User: The target is a Dabb family protein from Mycobacteriales.

Target sequence: MIKHVVAFKFRSEISDLDQQYIFAALNSFPDDYPTMRNWTLAPNSSNRDDTMSHAFIVEFDTRADLDAYLTGAAHEKFVQEVWRPAVKTQIIVTLESVGSIADSE

Starting nanobody, numbered sequentially along the chain: QVQLVESGGGLVQPGGSLRLSCAASGSSLSTYIVGWYRQAPGEQRESVASMNSDGVTDYADSVKGRFTISRDNAKNTVALQMNSLKPEDTAVYYCHALRITRRGYESYWGQGTQVTVSS

Predicted complex (target, then binder):
Amino acid sequence: MIKHVVAFKFRSEISDLDQQYIFAALNSFPDDYPTMRNWTLAPNSSNRDDTMSHAFIVEFDTRADLDAYLTGAAHEKFVQEVWRPAVKTQIIVTLESVGSIADSE
Amino acid sequence: QVQLVESGGGLVQPGGSLRLSCAASGSSLSTYIVGWYRQAPGEQRESVASMNSDGVTDYADSVKGRFTISRDNAKNTVALQMNSLKPEDTAVYYCHALRITRRGYESYWGQGTQVTVSS
């Protein structure tokens, strides 16, 4: 089980409407990438650290499935043409679960 | 379709100023988010300054107070005024136009103009 987590903050010039369009594009990724599981996109509700305003979390069964998503032409096109222009800062974390598969189901 | 052409790059001494211009053809930029990006050798392309259609701007921390983005919808141009230039500002500067819609997006890049800050 691989968890891929991206926490981010939009640039100031990205309007609320444009943010909603970008959220719609992000939320369509599980339809484009059937290996994605448990897709979550949500605002950051922490009162301790508001550096990042939102995050998305997604799971893959294997590293190979994650890598196919990250290196895919559609992903790279979206990243270069929309994501990089819209995001002021981000943190990307990829996590491997160890010894917890029975707890998750 | 939008074509973007940058101009105004060149060699300048530290502390100097340059004004970059980006001319658009094919469509008006008035409904686009416009921006300037830069890429130094061996580095990733980074945002420098941007402005949406309502005039809301965003600047990289490294250029705040020194660089100013502006647009002229009548001339269909975007400009970047760069003051107090530092050697670290040396890069190829790219103009960018982005429009996000319910059904997708339109994104266009210029070919770039070189800015070199060196004594």

Model: The structures and binding outcomes here all come from computational prediction, and none is measured in an experiment.

User: The first round makes S50L+Y105F, in the nanobody's CDR2 and CDR3. What happens?

Model: The result is a far poorer predicted binder than the starting design, which remains the current lead. Originally, binder S50 hydrogen-bonds to E13 in a target loop, while binder Y105 rests against the target's helical residues F78, E81 and V82. The variant cannot be placed reliably on the target. Both changes remove a hydroxyl and leucine adds bulk, but their effects cannot be separated.

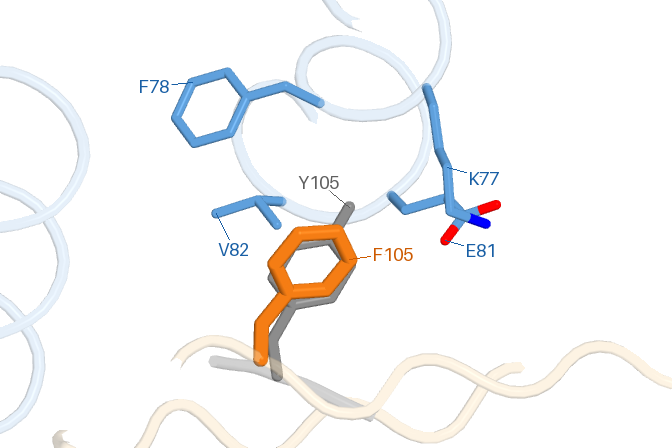
Y105F is shown near target K77, F78, E81 and V82, with the old side chain gray, the new one orange and target residues blue. These views use one predicted model apiece and draw its polar contacts as dashes; a bond that most other predictions lack is treated as absent in the text.

User: What about Y59W+Y105W, in CDR2 and CDR3?

Model: This pair gives a better predicted binder and becomes the current lead. Binder W105 keeps the tyrosine's contacts, reaches target K77 as well, and hydrogen-bonds to target E81. Binder W59 retains the hydrogen bond to target K88, which comes from the backbone, and neighboring D58 now also lies against K88. The broader ring at 105 plausibly helps, though this round alone cannot divide the credit.

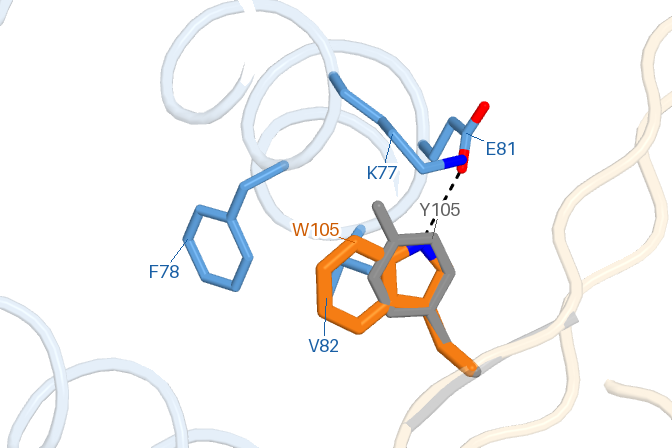
Y105W is shown with target K77, F78, E81 and V82.

User: With both tryptophans in place, how does S50G do?

Model: It is a better predicted binder, so G50 joins the current lead. In the preceding design, binder S50 hydrogen-bonds to target R11 and E13 and presses against E13, whereas glycine only grazes them. Lost hydrogen bonds do not explain a gain. One inference is that space is tight here, and removing the side chain lets the target loop settle more comfortably.

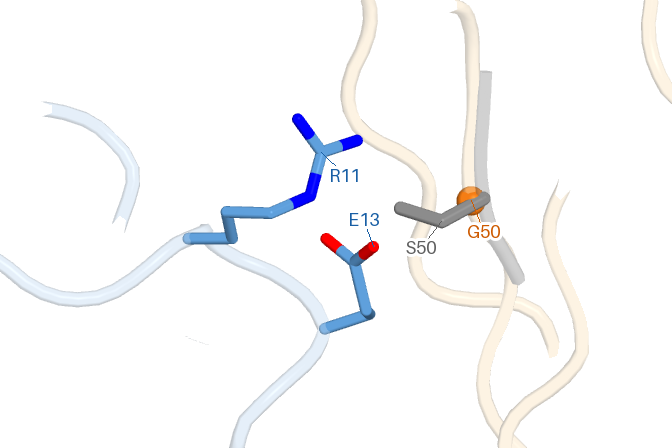
S50G is shown beside target R11 and E13.

User: Suppose position 105 goes back to tyrosine, W105Y.

Model: That makes a poorer predicted binder, and the current lead keeps W105. Tyrosine still meets target E81 and V82, but loses contact with K77 and F78, along with the hydrogen bond to E81. This change isolates the tryptophan's contribution. Its indole probably suits the site by covering more of the helix while offering an NH to the glutamate.

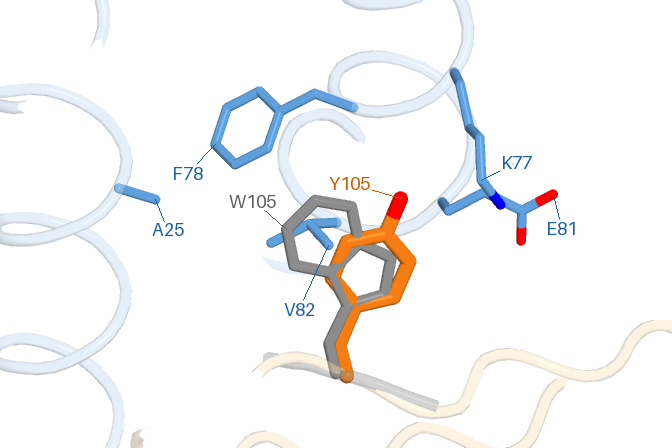
W105Y is shown among target A25, K77, F78, E81 and V82.

User: What does V56I do in CDR2?

Model: It is about as good a predicted binder as the current lead, which retains V56. Valine sits against target S12, and the slightly longer isoleucine touches E13 too. Extra hydrocarbon beside these polar loop residues seems to be tolerated without adding much.

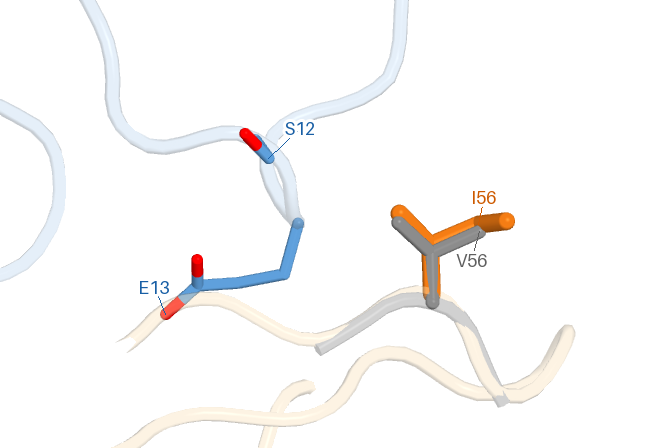
V56I is shown next to target S12 and E13.

User: And W105K?

Model: Lysine there yields a much poorer predicted binder, so W105 stays. The tryptophan spans target K77, F78, E81 and V82, while the lysine variant has no dependable modelled position. A positive charge could in principle pair with E81, but a thin, flexible chain presumably cannot replace a broad ring against F78 and V82. Target K77 might also repel it.

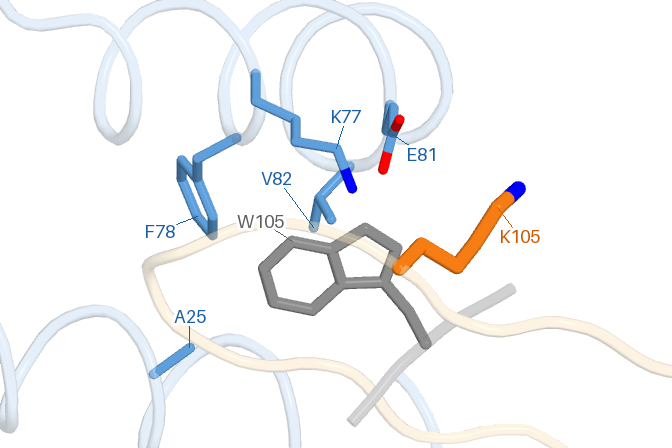
W105K is shown with target A25, K77, F78, E81 and V82.

User: How does G50V compare with the current lead?

Model: It is a far poorer predicted binder and is dropped. Valine presses on target E13, which glycine only brushes, but contacts disappear elsewhere. Binder framework residue Y37 loses its hydrogen bond to the backbone of target P85, D58 no longer nestles against target K88, and W59 loses its backbone hydrogen bond to K88. A branched side chain may wedge this part of the interface apart.

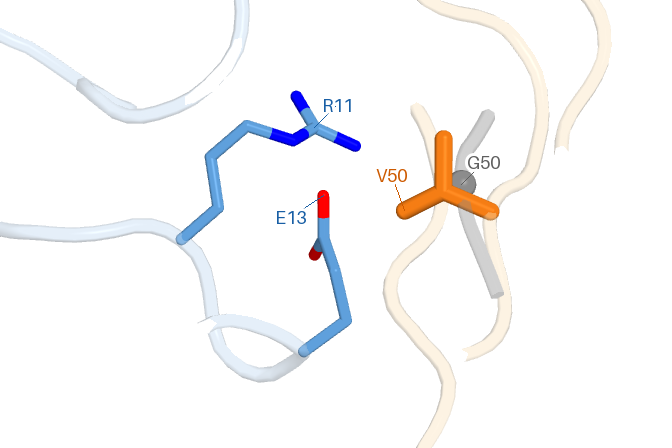
G50V is shown facing target R11 and E13.

User: What comes of G50Q+T57L, both in CDR2?

Model: Together they make a much poorer predicted binder, and neither is kept. In the current lead, binder G50 skims target R11 and E13, and binder T57 has only a glancing contact with target S12. No trustworthy arrangement emerges for the variant. Glutamine would fit the idea of crowding at 50, although T57L could also contribute.

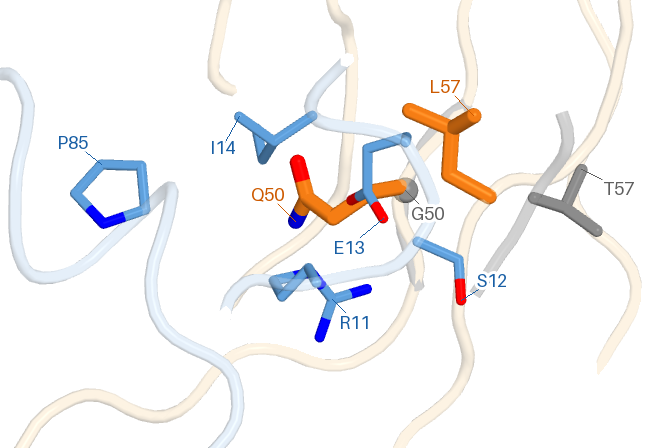
G50Q+T57L is laid onto the earlier design's pose, near target R11, S12, E13, I14 and P85.

User: What is the effect of L98P in CDR3?

Model: The predicted binder is far poorer, and L98 remains. The leucine only lightly meets target E81, V82 and P85, yet the proline variant has no convincing placement. Such faint contacts hardly explain the drop. Proline restricts the backbone and removes its NH, so it may distort the loop that presents binder I100 and W105.

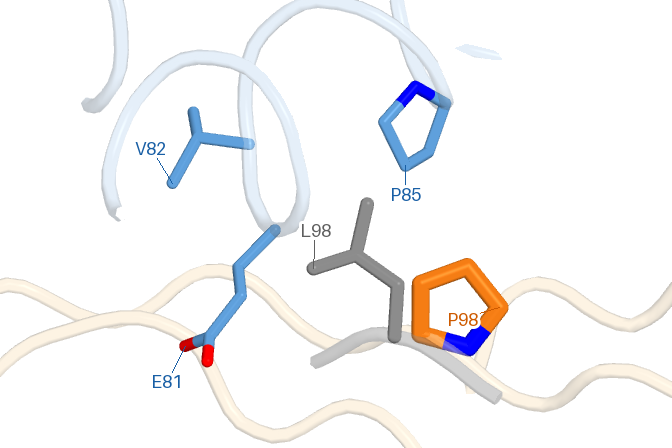
L98P is shown near target E81, V82 and P85.

User: How about G50D+R102N, in CDR2 and CDR3?

Model: This is a much poorer predicted binder, leaving the current lead as it is. Unlike glycine, binder D50 forms a salt bridge with target R11, but it also lies against the negatively charged target E13. Binder N102 leans on target Y21, as the arginine does.

Elsewhere, binder I33 loses contact with E13, and binder Y37 and S107 lose their hydrogen bonds to the backbones of target P85 and E81, respectively. Crowding and repulsion at 50 may outweigh the salt bridge, but R102N cannot be ruled out.

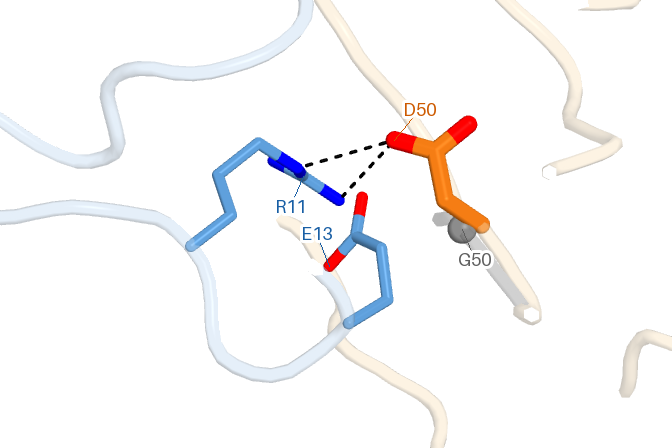
G50D is shown with target R11 and E13.

User: What happens with T57P+S107D, again in CDR2 and CDR3?

Model: A far poorer predicted binder results, and both changes are discarded. In the current lead, binder T57 grazes target S12, while binder S107 rests on target E81 and hydrogen-bonds to its backbone. The variant's position on the target is unresolved. Aspartate could repel E81, or proline could disturb CDR2, and the round does not distinguish these explanations.

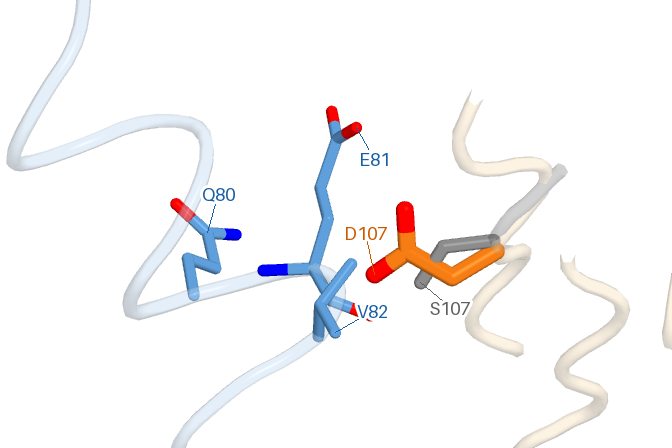
S107D is shown near target Q80, E81 and V82, with the variant laid onto the earlier design's pose.

User: And S107P on its own?

Model: It gives a better predicted binder and is carried into the current lead. Proline stays against target E81 but gives up the serine's hydrogen bond to that residue's backbone. Binder Y37 also loses both its hydrogen bond and its close contact with target P85. The contacts therefore do not account for the improvement. Proline may hold CDR3 in a suitable shape, without bringing a charge near E81.

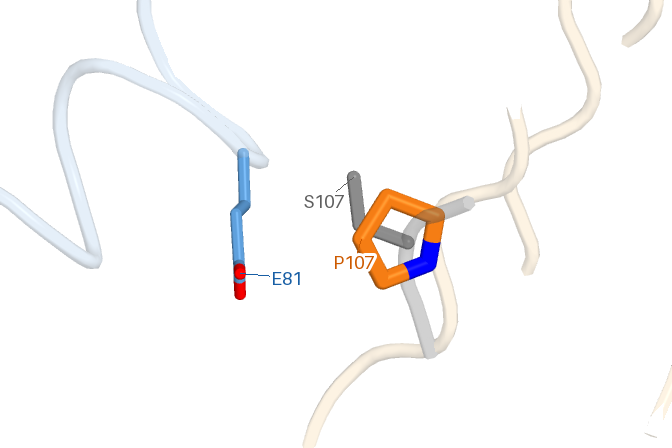
S107P is shown against target E81.

User: Back in CDR2, how does D58Y fare?

Model: The variant is a much poorer predicted binder, so D58 is retained. The aspartate hydrogen-bonds to the side chain and backbone of target S12, forms a salt bridge with K88 on a target strand, and fits against both. With tyrosine, no reliable complex is predicted. A bulky neutral ring probably cannot reproduce this compact polar network, even though it removes a negative charge near target E13.

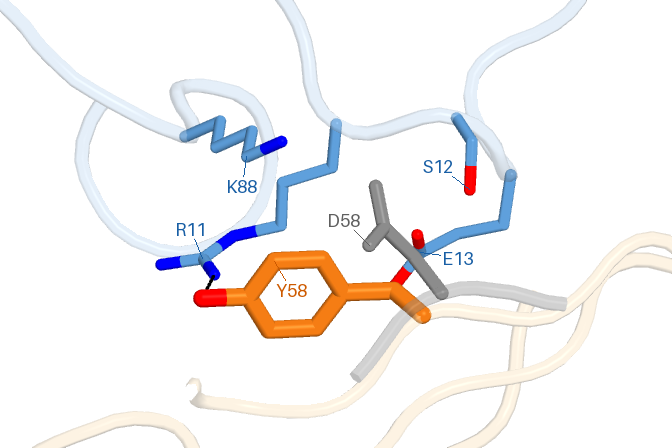
D58Y is shown among target R11, S12, E13 and K88.

User: What about D58L+R102S?

Model: Compared with the current lead, it is a far poorer predicted binder and is set aside. Binder D58 links target S12 and K88, and binder R102 lies against target Y21, but the variant cannot be positioned with any certainty. Leucine can supply neither the aspartate's hydrogen bonds nor its salt bridge, consistent with the tyrosine result. The short serine may also lose Y21, so the cause could be shared.

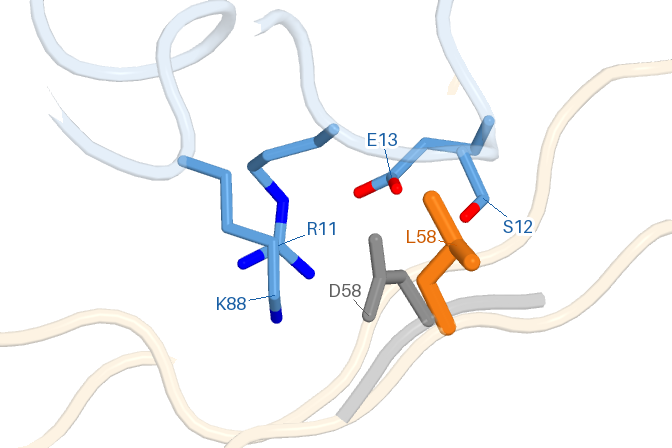
D58L is shown near target R11, S12, E13 and K88, with the variant laid onto the earlier design's pose.

User: How does I33V+L98K do, in CDR1 and CDR3?

Model: These changes produce a much poorer predicted binder, and neither carries forward. In the current lead, binder I33 contacts target E13, and L98 just brushes target E81 and P85. The variant has no credible modelled placement. Valine may fall short of E13, or lysine may put a charge where leucine helps support CDR3, but neither effect is isolated.

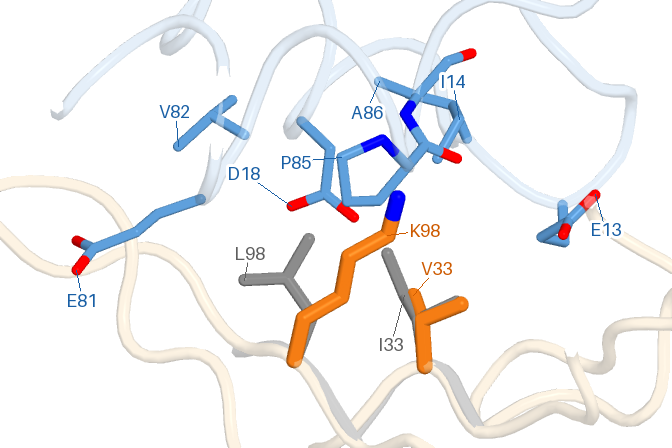
I33V+L98K is laid onto the earlier design's pose, with target E13, I14, D18, E81, V82, P85 and A86.

User: What does I100L do in CDR3?

Model: It leaves the design a roughly equal predicted binder, and the current lead keeps I100. Isoleucine sits against the target's helical residues D18, Y21 and I22. Leucine preserves those contacts and also reaches V82. This partly hydrophobic patch appears to accept either shape, with no clear benefit from the added contact.

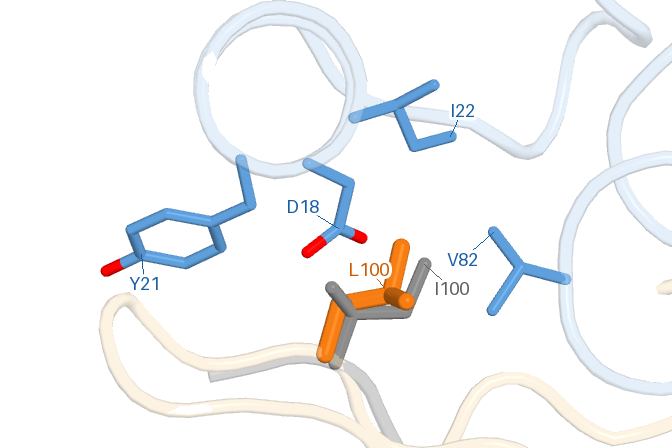
I100L is shown with target D18, Y21, I22 and V82.

User: Which design is best overall?

Model: The nanobody carrying S50G+Y59W+Y105W+S107P is a far better predicted binder than the start, and its interface is modelled with confidence.

Final sequence: QVQLVESGGGLVQPGGSLRLSCAASGSSLSTYIVGWYRQAPGEQRESVAGMNSDGVTDWADSVKGRFTISRDNAKNTVALQMNSLKPEDTAVYYCHALRITRRGWEPYWGQGTQVTVSS

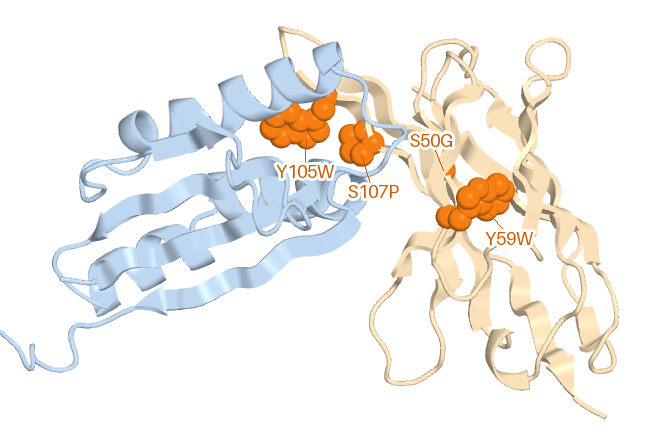
The whole final complex is shown with the target pale blue, the binder pale orange and the side chains that differ from the start as orange spheres.

User: What does this target want from a binder?

Model: On the target's helices, the predictions favor a broad aromatic at binder position 105, where tryptophan covers K77, F78, E81 and V82 and hydrogen-bonds to E81. They favor proline over serine at 107, and accept isoleucine or leucine at 100, against D18, Y21 and I22. Binder R102 and H96 add contacts with target Y21 and P85, though neither is tested alone.

At the target's R11 to E13 loop and K88, the predictions favor a small acidic residue at binder 58 and glycine at 50, with valine or isoleucine at 56. Binder S47 and N52 hydrogen-bond to that loop, and I33 rests against it. Binder W59 reaches K88 through its backbone, and the value of its side chain is unsettled.

The predictions argue against bulk at 50, losing the aspartate at 58, lysine at 105 and proline at 98. Aspartate at 50 or 107, beside the target's glutamates, is also suspect, although each appears only with another change. Here the predictions favor a comfortable fit over simply adding contacts.